# Reading a nanobody interface on Reinekea glutaredoxin

The target is a glutaredoxin from Reinekea: MRPILSENLAHPAIQAKLGGDQSLLNEVRQAIGRHAVVVVGMKQNPVVKSSRKLLDEQQVEHLYLEYGSYMSKWRERLAIKMWTGFETFPQIFIGGALIGGYTDLKALVAAGELKALLAAGSV

The starting binder is a nanobody (VHH): EVQLVESGGGLVQPGGSLTLSCAASGFTISFAYLAWYRQAPGKKRELVAGINIVESAKYMDSVKGRFTISRDNAKNSVYLQMNSLRAEDTAVYYCATSSFVSGKRLGPGEGGLLWGQGTLVTVSS

The predicted pose of the binder on its target:
């Protein structure tokens, strides 16, 4: 299980700072609740582009949320990473689960499990 | 090692209630899809209820209003509260999750899911 510091172990004076700039999290959570596939990414990221291309090749419709570029919104993107515990972009949510990034999506496709996961999680 | 372990099954009279629990180990459920399936003798395994990472839940028609799925990420567990039980609810109930979560394969997936071993629920007068 991933270690996460309990809130009661953080001094009260800094508890409001935990998790960083979370201004985008509500939109991401709402998207996950409304769409079977959500790709969270950023501009000028070739791995995000590859992920979306792979989904298109599989004829899998997805919502793409684009948050900034290397030079902008890095604090907001960091908060998303802190929330999920996944250190890189894209962050891909399929069937109501965080799958990971591009290499993880590729592995899921190569195993022939993408459509089954979509069917299981389409609740 | 990744496991899902169901508990709380048993014998109950029609109209009674049971709470099923599923404890996950070897991974955190926070970003996983979780579901309960059931299989009656001679029948196909069927989805009973599912819950995603933002706690949106769906139910098969015959259990709506009687069953409630919930998750407790802090206890790494998923639950099925079953009320107003009927004889046709008799089945082995299975906890299930995505076979692939947060960049990690959790095990050989059957239909994209990792399964527990099941807990028997018998509804009989």

The site centres on a target strand running from A97 to G100. In the starting design, binder F31, S102 and G103 form backbone hydrogen bonds with this strand, and binder I53 does the same with the adjoining target G96. Helices supply much of the surrounding surface: CDR1 meets target W83 and T84, CDR2 meets R29 and I32, and CDR3 meets A107, L108 and E113. The binder also reaches the target's C-terminal end, A120 to V123.

Residues are numbered sequentially along each chain, without an antibody numbering scheme. Every structure and outcome here comes from computation, and none has been measured. Each round edits the best design so far, called the incumbent.

## Round 1: G103->L/G109->K

In CDR3, G103 makes a backbone hydrogen bond with target I99, while G109 only grazes target E113. Would the nanobody be predicted to bind better or worse after G103->L/G109->K?

Result: Far worse, by prediction, so the starting design remains the incumbent. The variant cannot be placed on the target with confidence. Glycine fits spaces and backbone angles that other residues cannot, so leucine may disturb the pairing with the strand, although the lysine could also be responsible.

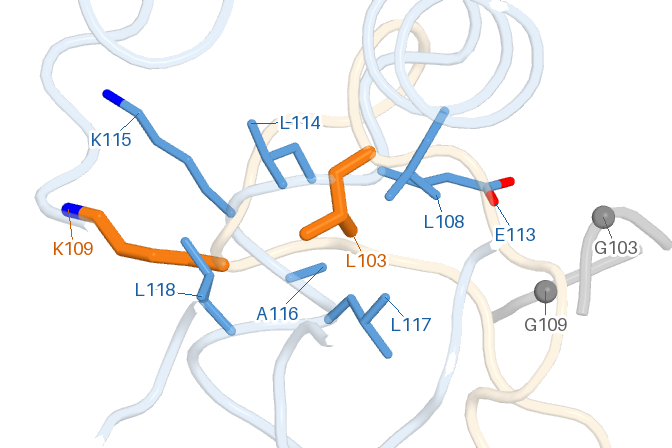
G103->L/G109->K laid onto the earlier design's pose, with old side chains in gray, new ones in orange and target residues, including L108, E113 and L117, in blue. The close-ups each come from a single predicted structure, whose polar contacts are dashed; the text goes by what most predictions agree on, which may be fewer bonds.

## Round 2: K58->N

K58 in CDR2 hydrogen-bonds to the backbone of target S122 and rests against V123. Does K58->N compromise modelled binding relative to the incumbent?

Result: Yes, it is expected to weaken binding, and the edit is dropped. No reliable pose emerges. Asparagine can also donate a hydrogen bond, but it is probably too short to reach the target's tail as lysine does.

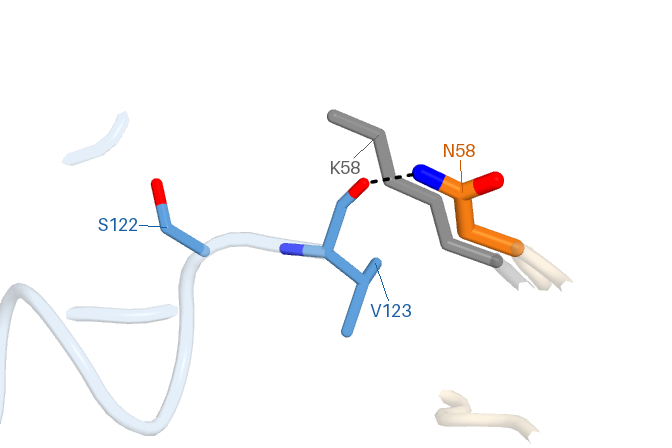
K58->N beside target S122 and V123.

## Round 3: F100->W

F100 in CDR3 lies on a hydrophobic patch formed by target I99, A107 and L108. How does F100->W alter the interaction between binder and target?

Result: The predicted interaction is greatly enhanced, and this variant becomes the incumbent. W100 keeps target A107 and L108, trades I99 for A111, and hydrogen-bonds to E113. Tryptophan offers a broader ring than phenylalanine along with an NH donor, which likely suits a nonpolar patch with an acidic residue at its rim.

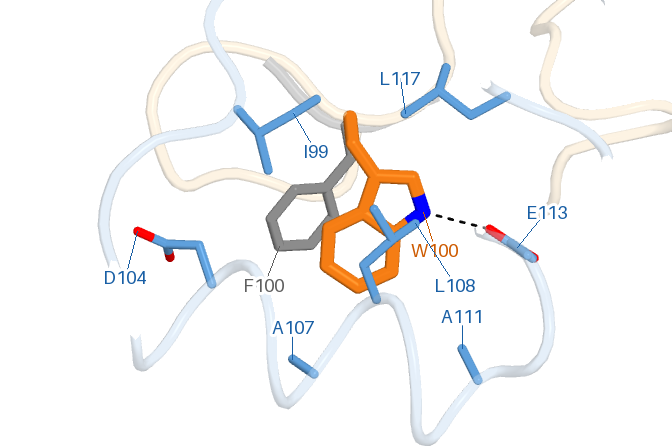
F100->W among target residues including I99, A107, L108, A111 and E113.

## Round 4: V101->Y

Next along CDR3, V101 makes only glancing contact with target L98 and I99. What's the verdict on V101->Y?

Result: Strongly unfavourable, with much weaker computed binding, so valine stays. The modelled complex has no dependable arrangement. Light contact need not mean spare room, and a large ring here may crowd the loop where it meets the strand.

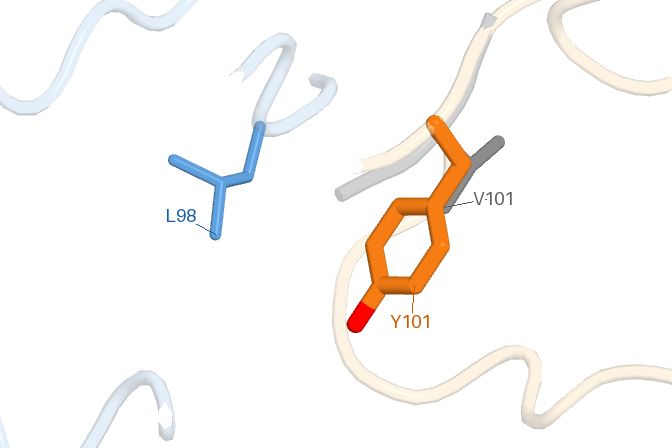
V101->Y next to target L98.

## Round 5: V54->M

V54 in CDR2 sits against R29 and I32 on a target helix. Would V54->M be a gain or a loss for predicted binding?

Result: A large predicted loss, and the incumbent stands. M54 touches the same target residues, while elsewhere binder S99 gains a hydrogen bond to target E113 and binder W100 picks up target I99. These contacts do not explain the loss.

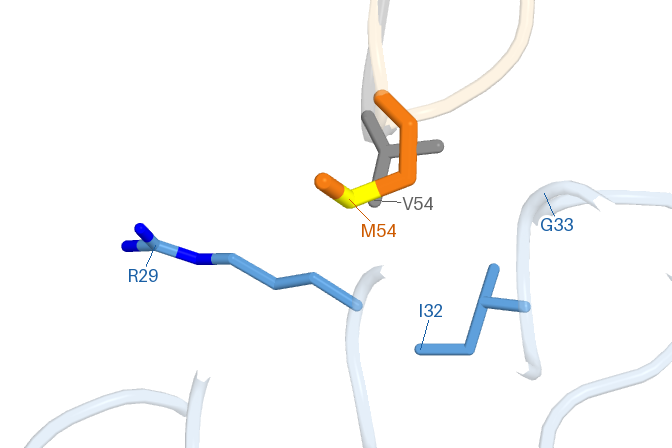
V54->M with target R29, I32 and G33.

## Round 6: S102->I/G109->S

In CDR3, S102 pairs backbone to backbone with target L98, and G109 brushes target E113. Would the nanobody be expected to bind better or worse after S102->I/G109->S?

Result: Much worse, according to the prediction, and neither edit is kept. I102 preserves the backbone bond and adds packing against target F86 and L98, while S109 still hardly meets E113. The contacts reveal no cause, and neither edit can be blamed alone. Extra hydrophobic contact evidently does not guarantee a better design.

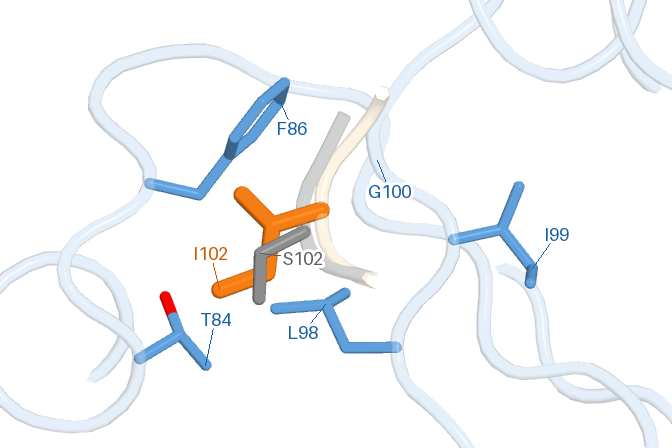
S102->I with target T84, F86, L98, I99 and G100.

## Round 7: S56->Y/G109->A

S56 in CDR2 lies at the fringe of the site, just reaching target G33 and V123, and G109 in CDR3 is similarly marginal against target E113. Does S56->Y/G109->A compromise computed binding?

Result: No, it is a predicted improvement, and both edits join W100 in the incumbent. Y56 settles against target G33, while A109 has no consistent target contact. A helical glycine leaves an open surface that a larger side chain can cover, and alanine may stiffen CDR3. Either effect could matter, since the edits arrive together.

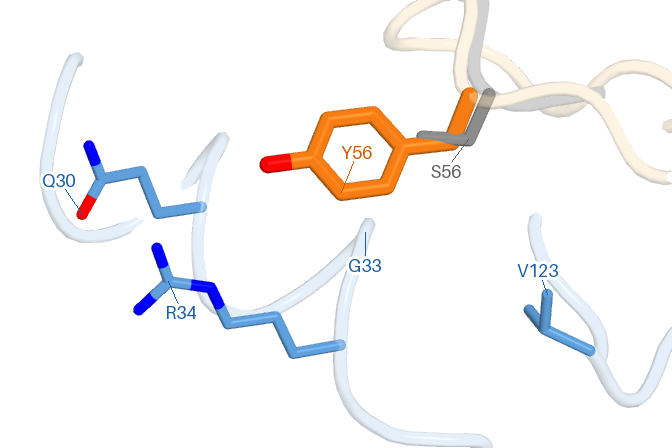
S56->Y with target Q30, G33, R34 and V123.

## Round 8: Y56->E

Binder Y56 now covers target G33. How does Y56->E, which swaps the ring for an acidic side chain, alter the interaction?

Result: It leaves the modelled interaction essentially unaltered, and the incumbent keeps tyrosine. E56 also lies against target G33, which suggests that this contact does not require an aromatic ring.

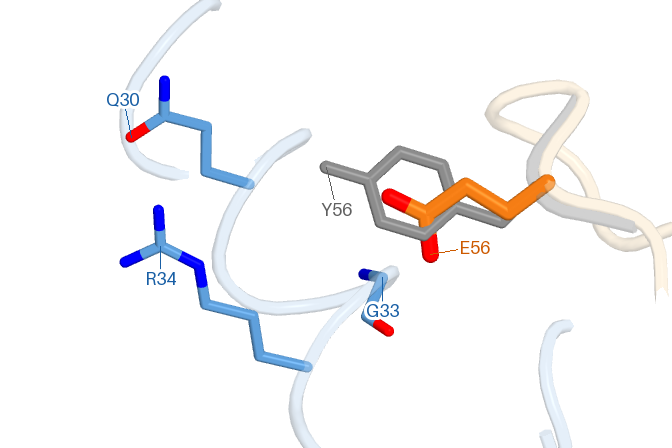
Y56->E with target Q30, G33 and R34.

## Round 9: F31->N

F31 in CDR1 presses against target W83, T84 and L98 and shares a backbone hydrogen bond with L98. What's the verdict on F31->N?

Result: Favourable. Predicted binding improves, and N31 enters the incumbent. It retains both the packing and the backbone bond with target L98, gives up W83, and now hydrogen-bonds to the backbone of T84. Elsewhere, binder V54 gains target W83, binder N76 gains target M1, and binder W100 gains target L117. The smaller, polar residue may satisfy an exposed backbone group while letting the whole nanobody seat more closely.

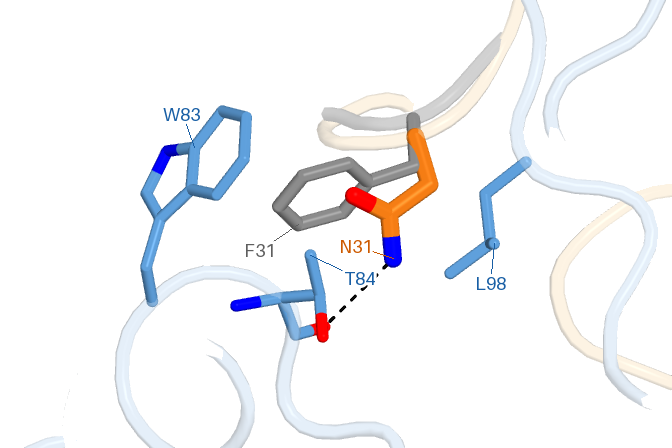
F31->N with target W83, T84 and L98.

## Round 10: Y33->M

Y33 in CDR1 lies across target A120 and G121 and hydrogen-bonds to the A120 backbone. Would Y33->M be a gain or a loss for modelled binding?

Result: A heavy loss is predicted, so tyrosine stays. M33 only skims target G95 to A97, A120 and G121. Binder V54 loses target I32 and binder W100 loses target L117, although binder L47 gains target V123. Methionine has neither the flat ring nor the hydroxyl, and their absence appears to shift contacts well beyond this position.

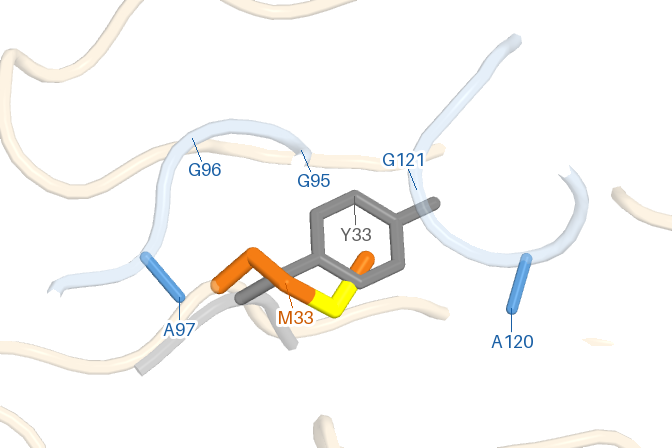
Y33->M with target G95, G96, A97, A120 and G121.

## Round 11: V54->L/S98->E

Binder V54 now touches target R29, I32 and W83, while S98 in CDR3 scarcely reaches target A97 and L117. Would predicted binding be better or worse after V54->L/S98->E?

Result: Far worse in the computation, and both edits are discarded. The variant has no trustworthy pose. Together with the methionine result, this hints that position 54 prefers a compact side chain, but placing glutamate near nonpolar target residues could be just as costly.

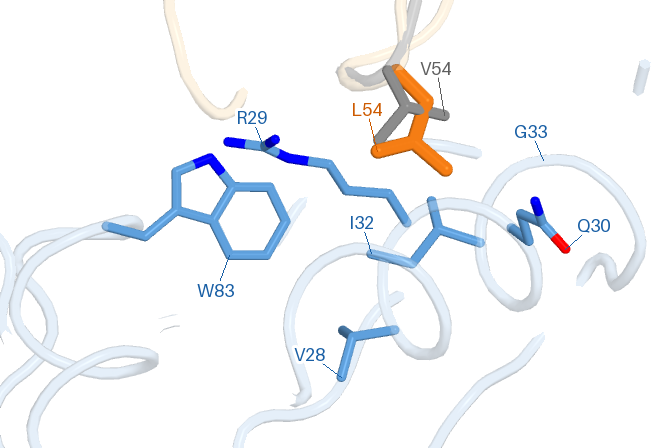
V54->L laid onto the earlier design's pose, near target residues including R29, I32 and W83.

## Round 12: G103->N/G112->N

In CDR3, G103 holds its backbone bond with target I99, and G112 lightly touches target A116 and L117. Does G103->N/G112->N compromise expected binding relative to the incumbent?

Result: Yes, severely by prediction, and both glycines remain. The binder's placement becomes uncertain. As in round 1, replacing G103 accompanies a large loss, but again another glycine changes with it. Crowding or backbone strain at either position is plausible.

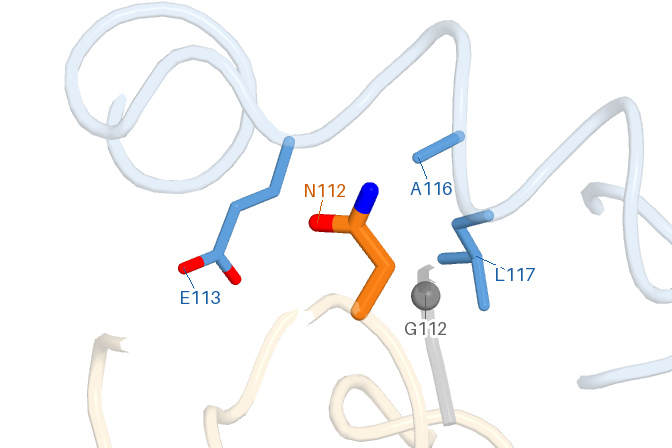
G112->N laid onto the earlier design's pose, with target E113, A116 and L117.

## Round 13: N52->R/V101->Y

N52 in CDR2 rests on target G96, and V101 in CDR3 grazes target L98 and I99. How does N52->R/V101->Y alter the interaction?

Result: The computed interaction is sharply diminished, and the incumbent is unchanged. No convincing bound arrangement appears. V101->Y was already very unfavourable alone, so it may account for this loss, leaving the arginine's effect unknown.

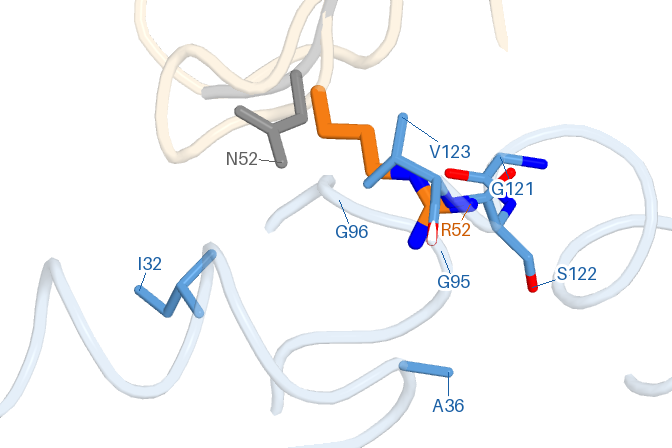
N52->R laid onto the earlier design's pose, near target residues including I32, G95, G96 and V123.

## Round 14: Y56->W

Y56 in CDR2 still lies against target G33. What's the verdict on enlarging its ring with Y56->W?

Result: Neutral. Predicted binding is about the same, and tyrosine is retained. W56 reaches target R34 as well as G33, with no evident benefit. Since glutamate also matched tyrosine, this edge position seems tolerant of quite different side chains.

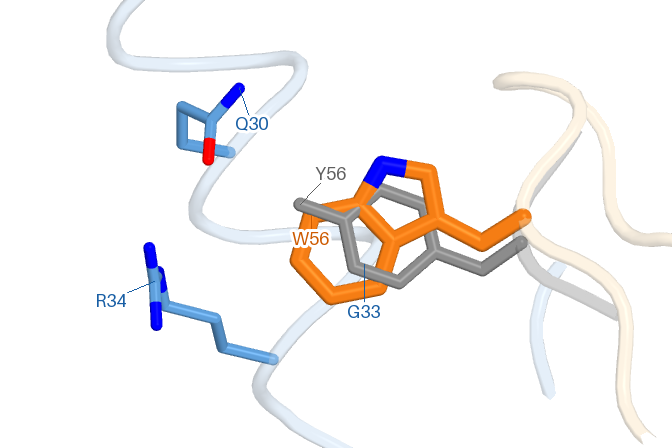
Y56->W with target Q30, G33 and R34.

## Round 15: G112->H

Binder G112 in CDR3 makes faint contact with A116 and L117 on a target helix. Would G112->H be a gain or a loss for computed binding?

Result: A large predicted loss, so glycine stays. The pose is too uncertain to read contacts from. This time the position is tested alone, which supports the inference that it needs glycine's small size or backbone freedom.

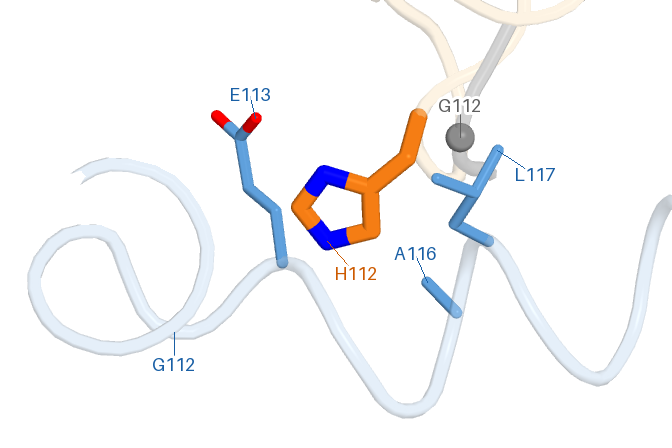
Binder G112->H laid onto the earlier design's pose, with the target's own G112, E113, A116 and L117.

## The resulting design

The best design overall carries F31->N/S56->Y/F100->W/G109->A. Its interface is modelled with confidence, and it is predicted to bind far better than the starting nanobody.

Its sequence is: EVQLVESGGGLVQPGGSLTLSCAASGFTISNAYLAWYRQAPGKKRELVAGINIVEYAKYMDSVKGRFTISRDNAKNSVYLQMNSLRAEDTAVYYCATSSWVSGKRLGPAEGGLLWGQGTLVTVSS

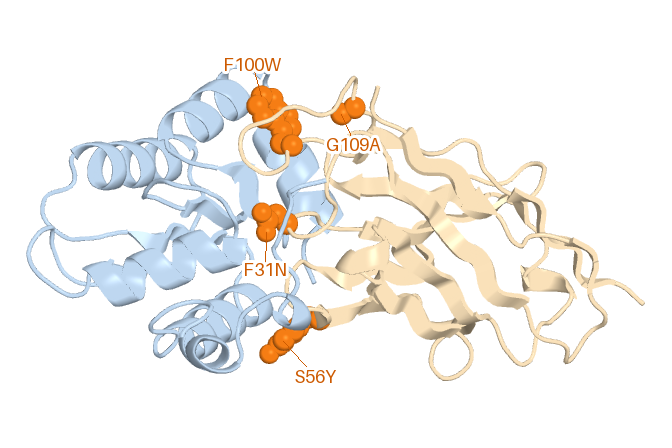
The whole final complex, with the target in pale blue, the binder in pale orange and the side chains that differ from the start as orange spheres.

## What this target wants from a binder

The predictions favour backbone pairing along the target strand and its adjoining loop: binder N31 and S102 with target L98, binder G103 with target I99, and binder I53 with target G96.

Around that core, they favour side chains that both pack and hydrogen-bond. Tryptophan at binder position 100 covers target A107, L108 and L117 while bonding to E113, which also forms a salt bridge with binder R105. Asparagine at binder position 31 engages the backbone of target T84, and binder Y33 and K58 hold the target's C-terminal end. Compact valine suits binder position 54, whereas position 56 accepts tyrosine, glutamate or tryptophan about equally.

The predictions argue against shortening binder K58, putting methionine at 33 or 54, or placing a bulky ring at 101 or 112. Binder N52, S98, S102 and G103 are also safer left alone, though that evidence comes only from paired edits.